Reading substitutions in a minibinder against a TetR family regulator

The starting design is a 63-residue minibinder with three helices, modelled against a TetR family transcriptional regulator from Tsukamurella. Its first helix lays mostly nonpolar side chains along the target, its third adds nonpolar and charged contacts, and its second only grazes the surface.

Target sequence: MGTGRRAGASTAKADILEAARELFAEVGYDRATIRAIAARAGVDVALVSYYYGNKKGLFRGVMSMPVDPEAIFTAALDGPRDGVGERLLRAALTIWEGPETSEAFRALLRAAADADEGAARTFGEFLSSVMIPTLTTHAGVGIETARVVASNLFGLAFLRYLIAAPLFVAPSTEELIATYGAAVQRIIDADAG

Starting binder: SKLMTKKFFAAFNAMFAYFFVTGKKSEKERRELLKEFLDASAKAETPEEVEEALMKFVDKLLD

A model of the two together, with the target as the first chain:
């Protein structure tokens, strides 16, 4: 079960959306049913129908639900400067390996690598407007250090998930967190500030 | 910026739809719809325009 039970009508709407996104990722749009989504959310089927009408309306609701990568990376940077490298790697790997996000991430990466102009622009704008400023503001590093950290994260993602190079696929995620986290930590620590 | 963050959210959600809504359209058709969305999103000047492009893609995918 991906969600716990919550009291109140306002939390029911959020629980329905979360349950829906999980089920769509597990079995696909066609196999997901309103009944199964309601059961996972712990609500009556009538309440799902009341808020969203039908499966199409519910899916549109899920597509409007924000996934906030800035908040994920900001949370990783929250806390002591010691260990920030490991927290960053864990946050990145959560996105790259997550059951709801991994396929979408790899397809967007593939499209950008295939020189799809929209995908490449989207990645570039995310880096310059979200990732780099998040690193400089919350990790307290200069822009050069932030670029090195960002390029290391992208390089790992590219080699492990797009190229699937054997030496980059073989390590476990915990092994990558330990080794790449330490490398990122050294880069951050070397920033004279 | 809110606009650039919205573009990235929408791209992630478009990829989700592309992978998990497969029963209506062929893979080629879904790829063409996705490209249309990415192009529209790149040209969008407001978060509302990005959302509109995303919902248009979703609606076409489900038709």
């Amino acid at each position: 079960m991906g969600t716990g039970r919550r009291a109140g009508a306002s939390t029911a709407k959020a629980d329905i959306l979360e349950a829906a996104r999980e089920l769509f990722a597990e079995v696909g749009y066609d196999r997901a049913t309103i009944r199964a989504i309601a059961a996972r959310a712990g609500v009556d089927v009538a309440l799902v129908s009341y808020y969203y009408g039908n499966k199409k309306g519910l899916f549109r609701g899920v597509m409007s639900m924000p996934v906030d990568p800035e908040a994920i990376f900001t949370a990783a940077l929250d806390g002591p400067r010691d260990g920030v490298g490991e927290r960053l790697l864990r946050a990145a790997l959560t996105i790259w390996e997550g059951p709801e996000t991994s396929e979408a991430f790899r397809a967007l990466l593939r499209a950008a690598a295939d020189a799809d102009e929209g995908a490449a622009r989207t990645f570039g704008e995310f880096l310059s407007s979200v990732m780099i400023p998040t690193l400089t503001t919350h990790a307290g590093v200069g822009i050069e250090t932030a670029r090195v950290v960002a390029s290391n994260l992208f390089g790992l993602a590219f080699l492990r998930y797009l190229i699937a190079a054997p030496l980059f696929v073989a390590p476990s995620t915990e092994e990558l967190i330990a080794t790449y986290g330490a490398a990122v930590q050294r880069i951050i620590d070397a920033d004279a500030g | 910026s809110k606009l650039m963050t919205k573009k990235f959210f929408a791209a992630f959600n478009a990829m989700f739809a592309y992978f998990f809504v497969t029963g209506k359209k062929s893979e080629k058709e879904r790829r063409e719809l996705l490209k249309e969305f990415l192009d529209a999103s790149a040209k969008a000047e407001t978060p509302e325009e990005v959302e509109e492009a995303l919902m248009k893609f979703v609606d076409k995918l489900l038709d």

On helix 1, binder F8 meets target L108 and F126, while binder F16 sits among target R21, F24, A25, F59 and M63. On helix 3, binder V58 rests on target F59 and M63. All structures and binding effects here are computed rather than measured, and they could be mistaken. Each variant is made from, and compared with, the best design so far, called the incumbent.

Consider F9L+F16Y+M55I. Does it raise, lower or preserve binding? Result: it lowers predicted binding sharply. In the incumbent, binder F9 lies along target P66 to P69, and binder M55 against target R60 and M63. Tyrosine adds a hydroxyl to the closely surrounded ring of binder F16, which may crowd it. However, the variant cannot be placed reliably, and no single substitution can be blamed.

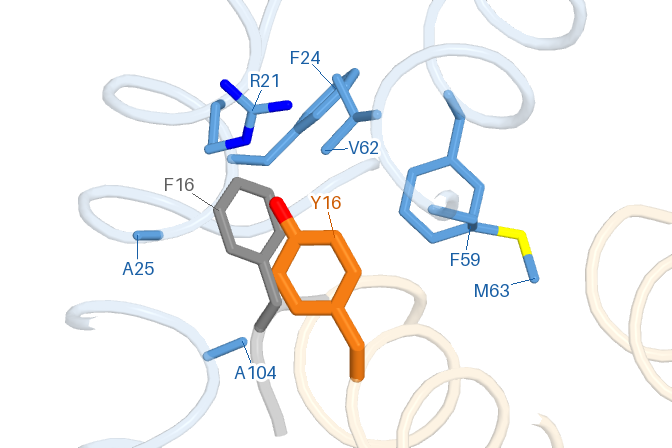
F16Y near target F24, A25, F59 and M63, with the old side chain gray, the new one orange and target residues blue. Dashes in these pictures mark polar contacts in a single prediction; the description keeps to bonds found in a majority of the models.

What is the net effect of L38F+V58M? Result: a large loss in predicted binding. Binder L38 initially just brushes target D116, G118 and A119, whereas binder V58 is seated against target F59 and M63. A longer methionine may not fit that seat, but the variant has no dependable pose to confirm this.

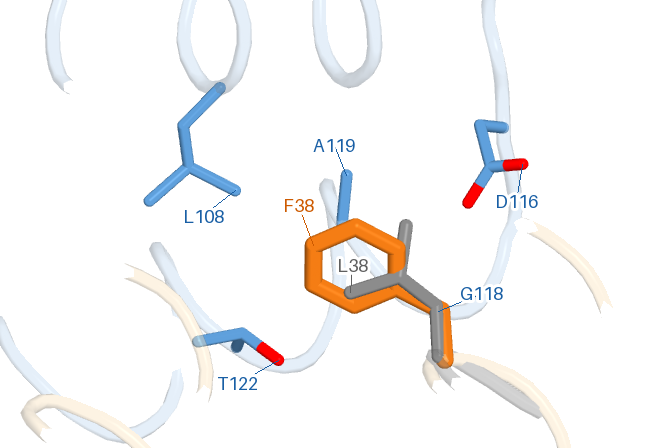
L38F, laid onto the earlier design's pose, near target D116, G118 and A119.

Does F20V weaken or strengthen the association? Result: it is predicted to strengthen it, and becomes the incumbent. The binder's phenylalanine leaned on target A25. Valine instead meets target F24 and F59, keeping the backbone hydrogen bond to target Y29. The compact side chain appears to fit better, even though binder F8 and F16 give up some contacts.

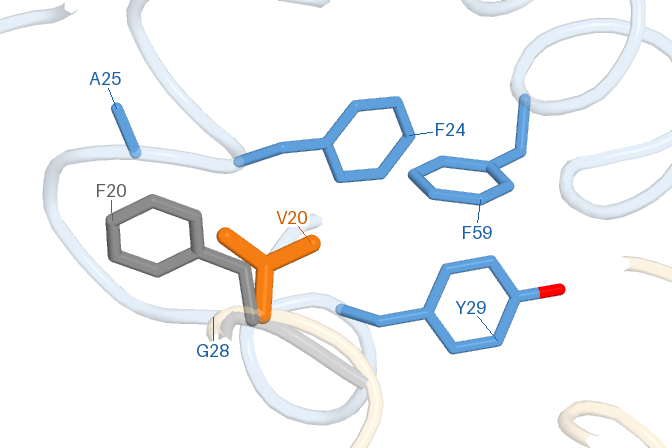
F20V beside target F24, A25, Y29 and F59.

Can you say what F12P+M15V does to the interaction? Result: nothing notable is predicted, and the incumbent stays. Binder position 12 trades target T101 for L108 while keeping A104, and binder position 15 keeps target A107 and L108 but loses A104. The pose shifts, and binder D59 gains a salt bridge to target K56. Proline usually strains a helix, so costs and gains may cancel.

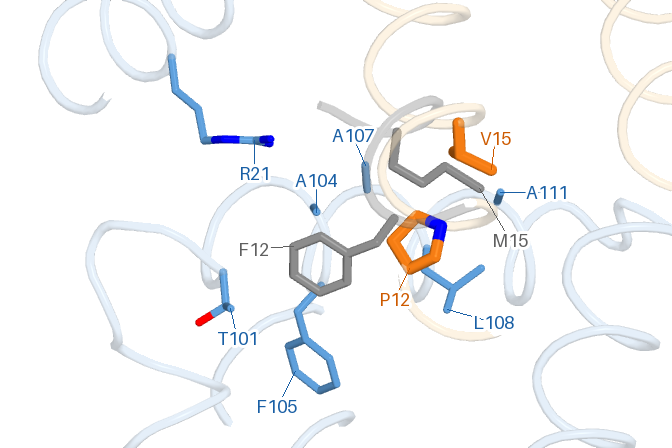
F12P+M15V facing target A104, A107 and L108.

Would you expect A11V+A42E to loosen the binder's hold? Result: no, the modelled hold is about unchanged, and neither substitution is kept. Both alanines were scarcely in contact. Binder V11 now reaches target T122, and binder E42 forms a salt bridge with target R121. Such additions may bring little because charged groups must give up favorable contacts with water to pair.

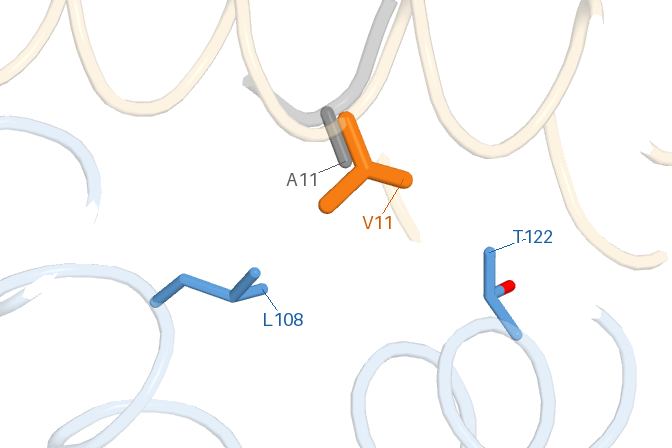
A11V near target L108 and T122.

Gain, loss or no change from V21W+V58L? Result: a large predicted loss. Both binder valines touched target F59, and neither replacement does, although tryptophan keeps target Y29 and leucine keeps target M63. Binder M55 also parts from target R60 and M63. The added bulk plausibly pushes the binder off this patch.

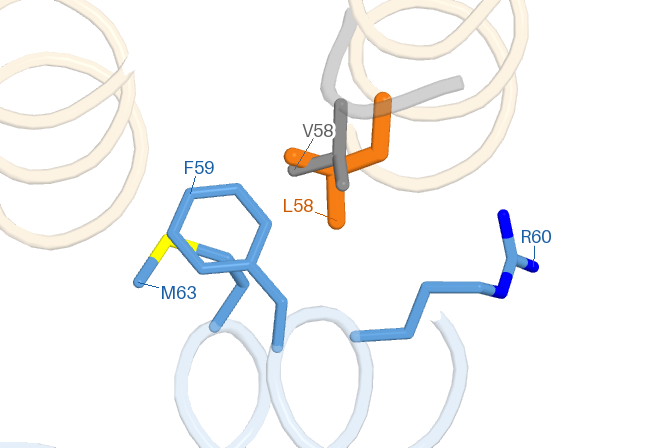
V58L beside target F59, R60 and M63.

Consider F16D+V58F. Is binding raised, lowered or preserved? Result: predicted binding is greatly lowered, and no trustworthy pose emerges. Aspartate puts a charge where binder F16 covered nonpolar target F24, A25 and M63, and phenylalanine puts a large ring where binder V58 met target F59 and M63. Either could be disruptive.

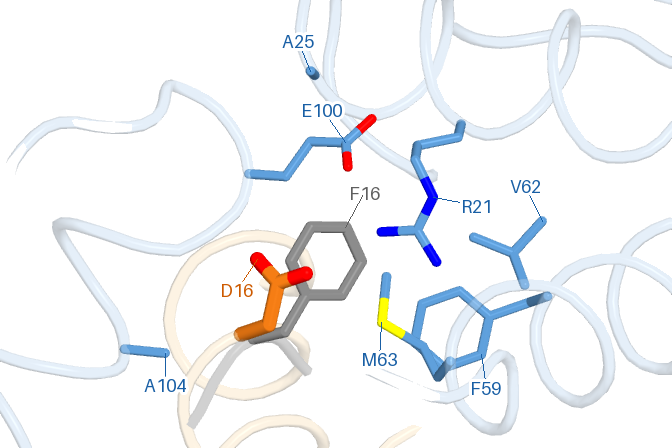
F16D near target R21, A25, F59 and M63.

What is the net effect when the incumbent takes M55N? Result: essentially none is predicted, so methionine stays. Asparagine gives up the packing against target R60 and M63, and binder E51 loses its hydrogen bond to target S64. These contacts seem to contribute little.

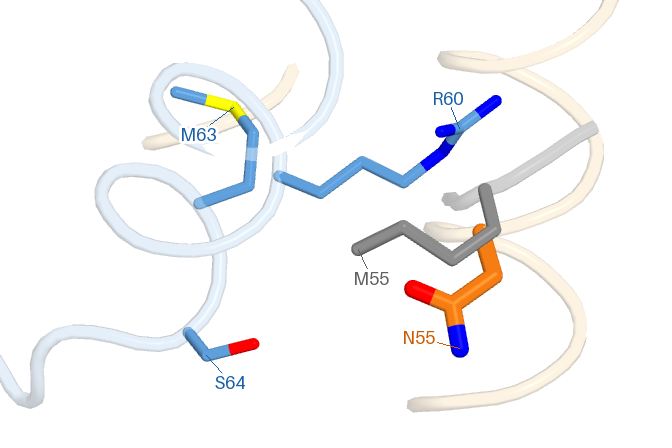
M55N near target R60, M63 and S64.

Does F19N+L38F weaken or strengthen the association? Result: it strengthens the computed association, and both substitutions are carried forward. Binder position 19 largely withdraws from target E103 and A107, while binder position 38 extends its contact from target G118 to A119 as well. Glycine and alanine leave a shallow surface that a flat ring can cover. Binder F8 also gains target L108 and F123, though the credit cannot be divided between the substitutions.

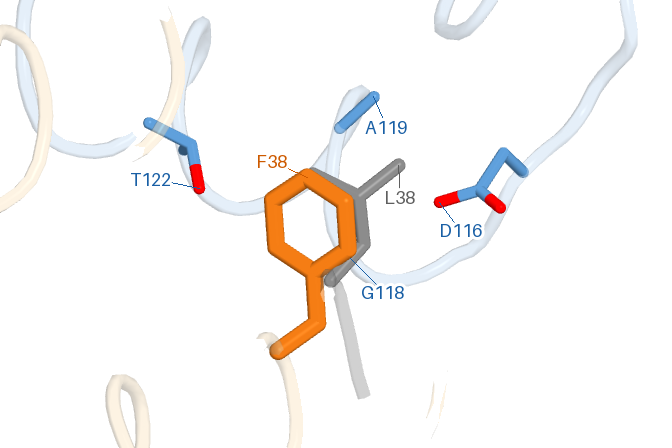
L38F beside target D116, G118, A119 and T122.

What does F16Q+F38S do to the interaction? Result: it loosens the predicted interaction. Binder Q16 hydrogen bonds to target R21 and still touches M63, but loses target F24 and A25. Binder S38 only skims the region where the ring covered target G118 and A119. New polar contacts apparently fail to repay the lost aromatic packing.

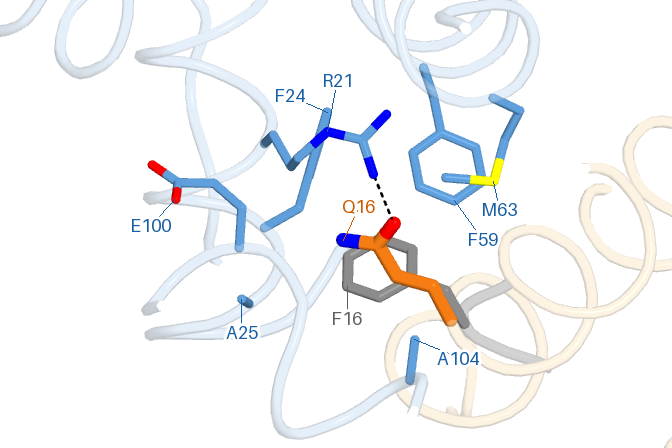
F16Q among target R21, F24, A25 and M63.

Would you expect F12A+M15V+E51K to loosen the hold? Result: no, it tightens the predicted hold, and this variant becomes the incumbent. Binder A12 keeps target A104 and L108 but loses F105, binder V15 retains target A107, L108 and A111, and binder K51 drops the hydrogen bond to target S64. Elsewhere, binder K2 and T5 reach target E70, and binder F9 reaches target I95. Smaller side chains may let helix 1 settle better, though no substitution is tested alone.

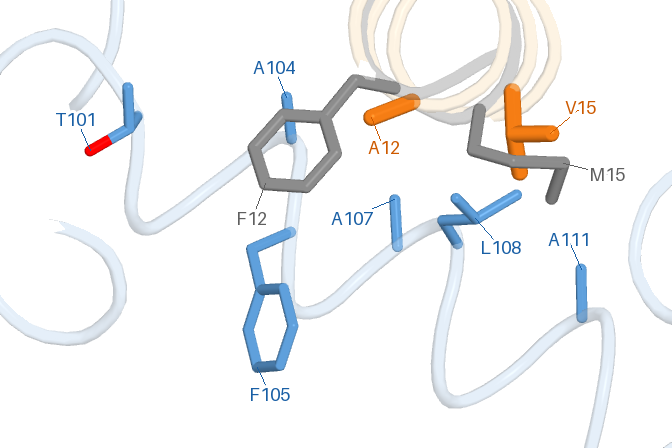
F12A+M15V facing target A104, F105, A107, L108 and A111.

Gain, loss or no change from K2N+F38I? Result: a large loss in expected binding. Binder position 2 loses its backbone hydrogen bond with target E70, and binder I38 makes no lasting contact where the ring lay on target G118 and A119. Branched isoleucine may be the wrong shape for that surface, but either loss could matter.

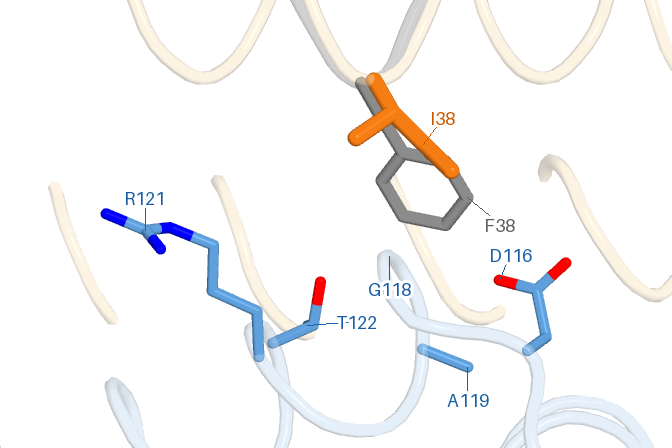
F38I near target D116, G118 and A119.

Consider S1L+F38W+D59T. Does it raise, lower or preserve binding? Result: it lowers predicted binding. Binder L1 gains packing on target V130, and binder W38 keeps target G118 and A119 while adding a hydrogen bond to target D116. At binder position 59, the salt bridge to target R60 becomes a hydrogen bond. The lost charge pair or the larger ring may be costly, but the contacts do not clearly explain the decline.

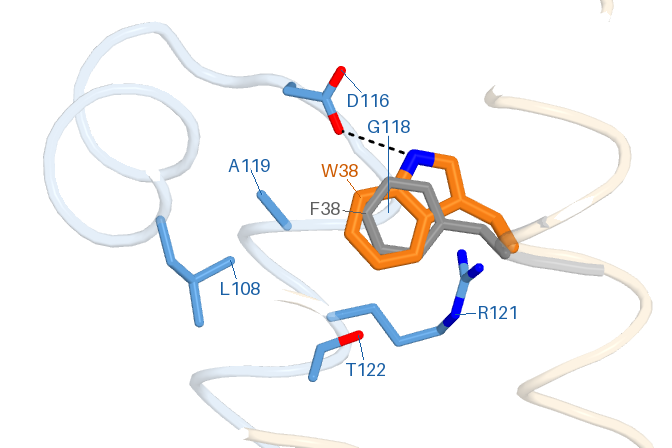
F38W beside target D116, G118 and A119.

What is the net effect of K2H? Result: no appreciable effect is predicted, and lysine is retained. Histidine preserves the backbone hydrogen bond with target E70, suggesting that this contact does not require lysine's long, charged side chain.

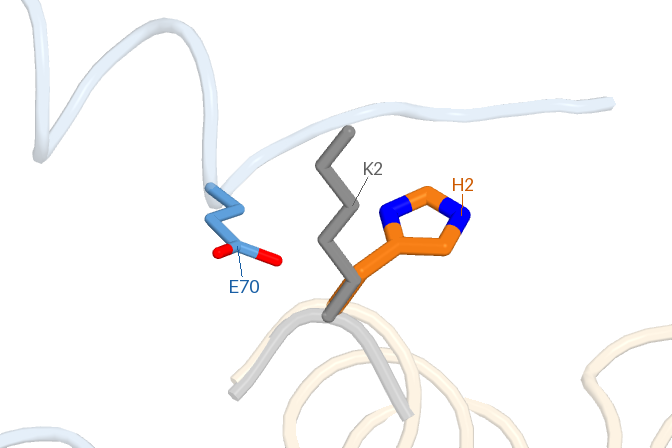
K2H beside target E70.

Does N13K+F38L weaken or strengthen the association? Result: it greatly weakens the modelled association. Binder K13 keeps asparagine's contacts with target M63 and adds a hydrogen bond to the backbone of target M65. Binder L38, however, leaves target G118 and A119, and binder F9 loses target I95. Removing the ring is a plausible cause, although the new charge may also cost something.

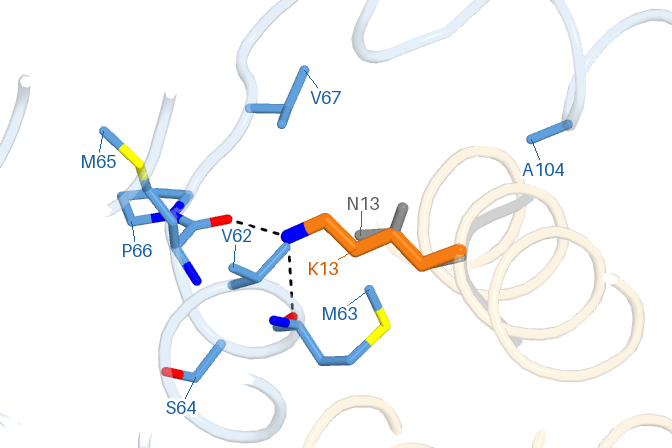
N13K near target M63, S64 and M65.

The best design overall carries F12A+M15V+F19N+F20V+L38F+E51K, and its predicted binding is far better than that of the start.

Final binder: SKLMTKKFFAAANAVFAYNVVTGKKSEKERRELLKEFFDASAKAETPEEVKEALMKFVDKLLD

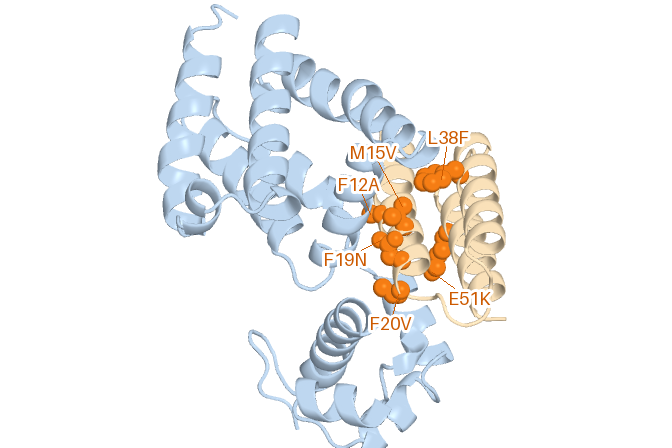
The final complex, with the target pale blue, the binder pale orange and side chains that differ from the start as orange spheres.

The predictions favor a largely nonpolar interface led by helix 1. In the best design, binder F8 lies among target F105, L108, F123 and F126, binder F9 on target P69 and I95, and binder F16 on target F24, A25 and M63. Between these rings, small residues suffice at binder positions 12 and 15. Around target F59, compact valines are favored at binder positions 20, 21 and 58, with position 20 the only one tested alone. On helix 2, the predictions favor phenylalanine at binder position 38, over target G118 and A119. Polar links accompany this packing, from binder K2 to target E70, binder N13 to the backbone of target M63, and binder D59 to target R60.

The predictions argue against enlarging binder V21 or V58, making binder F16 more polar, or replacing binder F38, although each warning rests on combined substitutions. They also suggest that an extra hydrogen bond or salt bridge is no guarantee of improvement, and that matching side-chain size and shape to each patch is the better guide.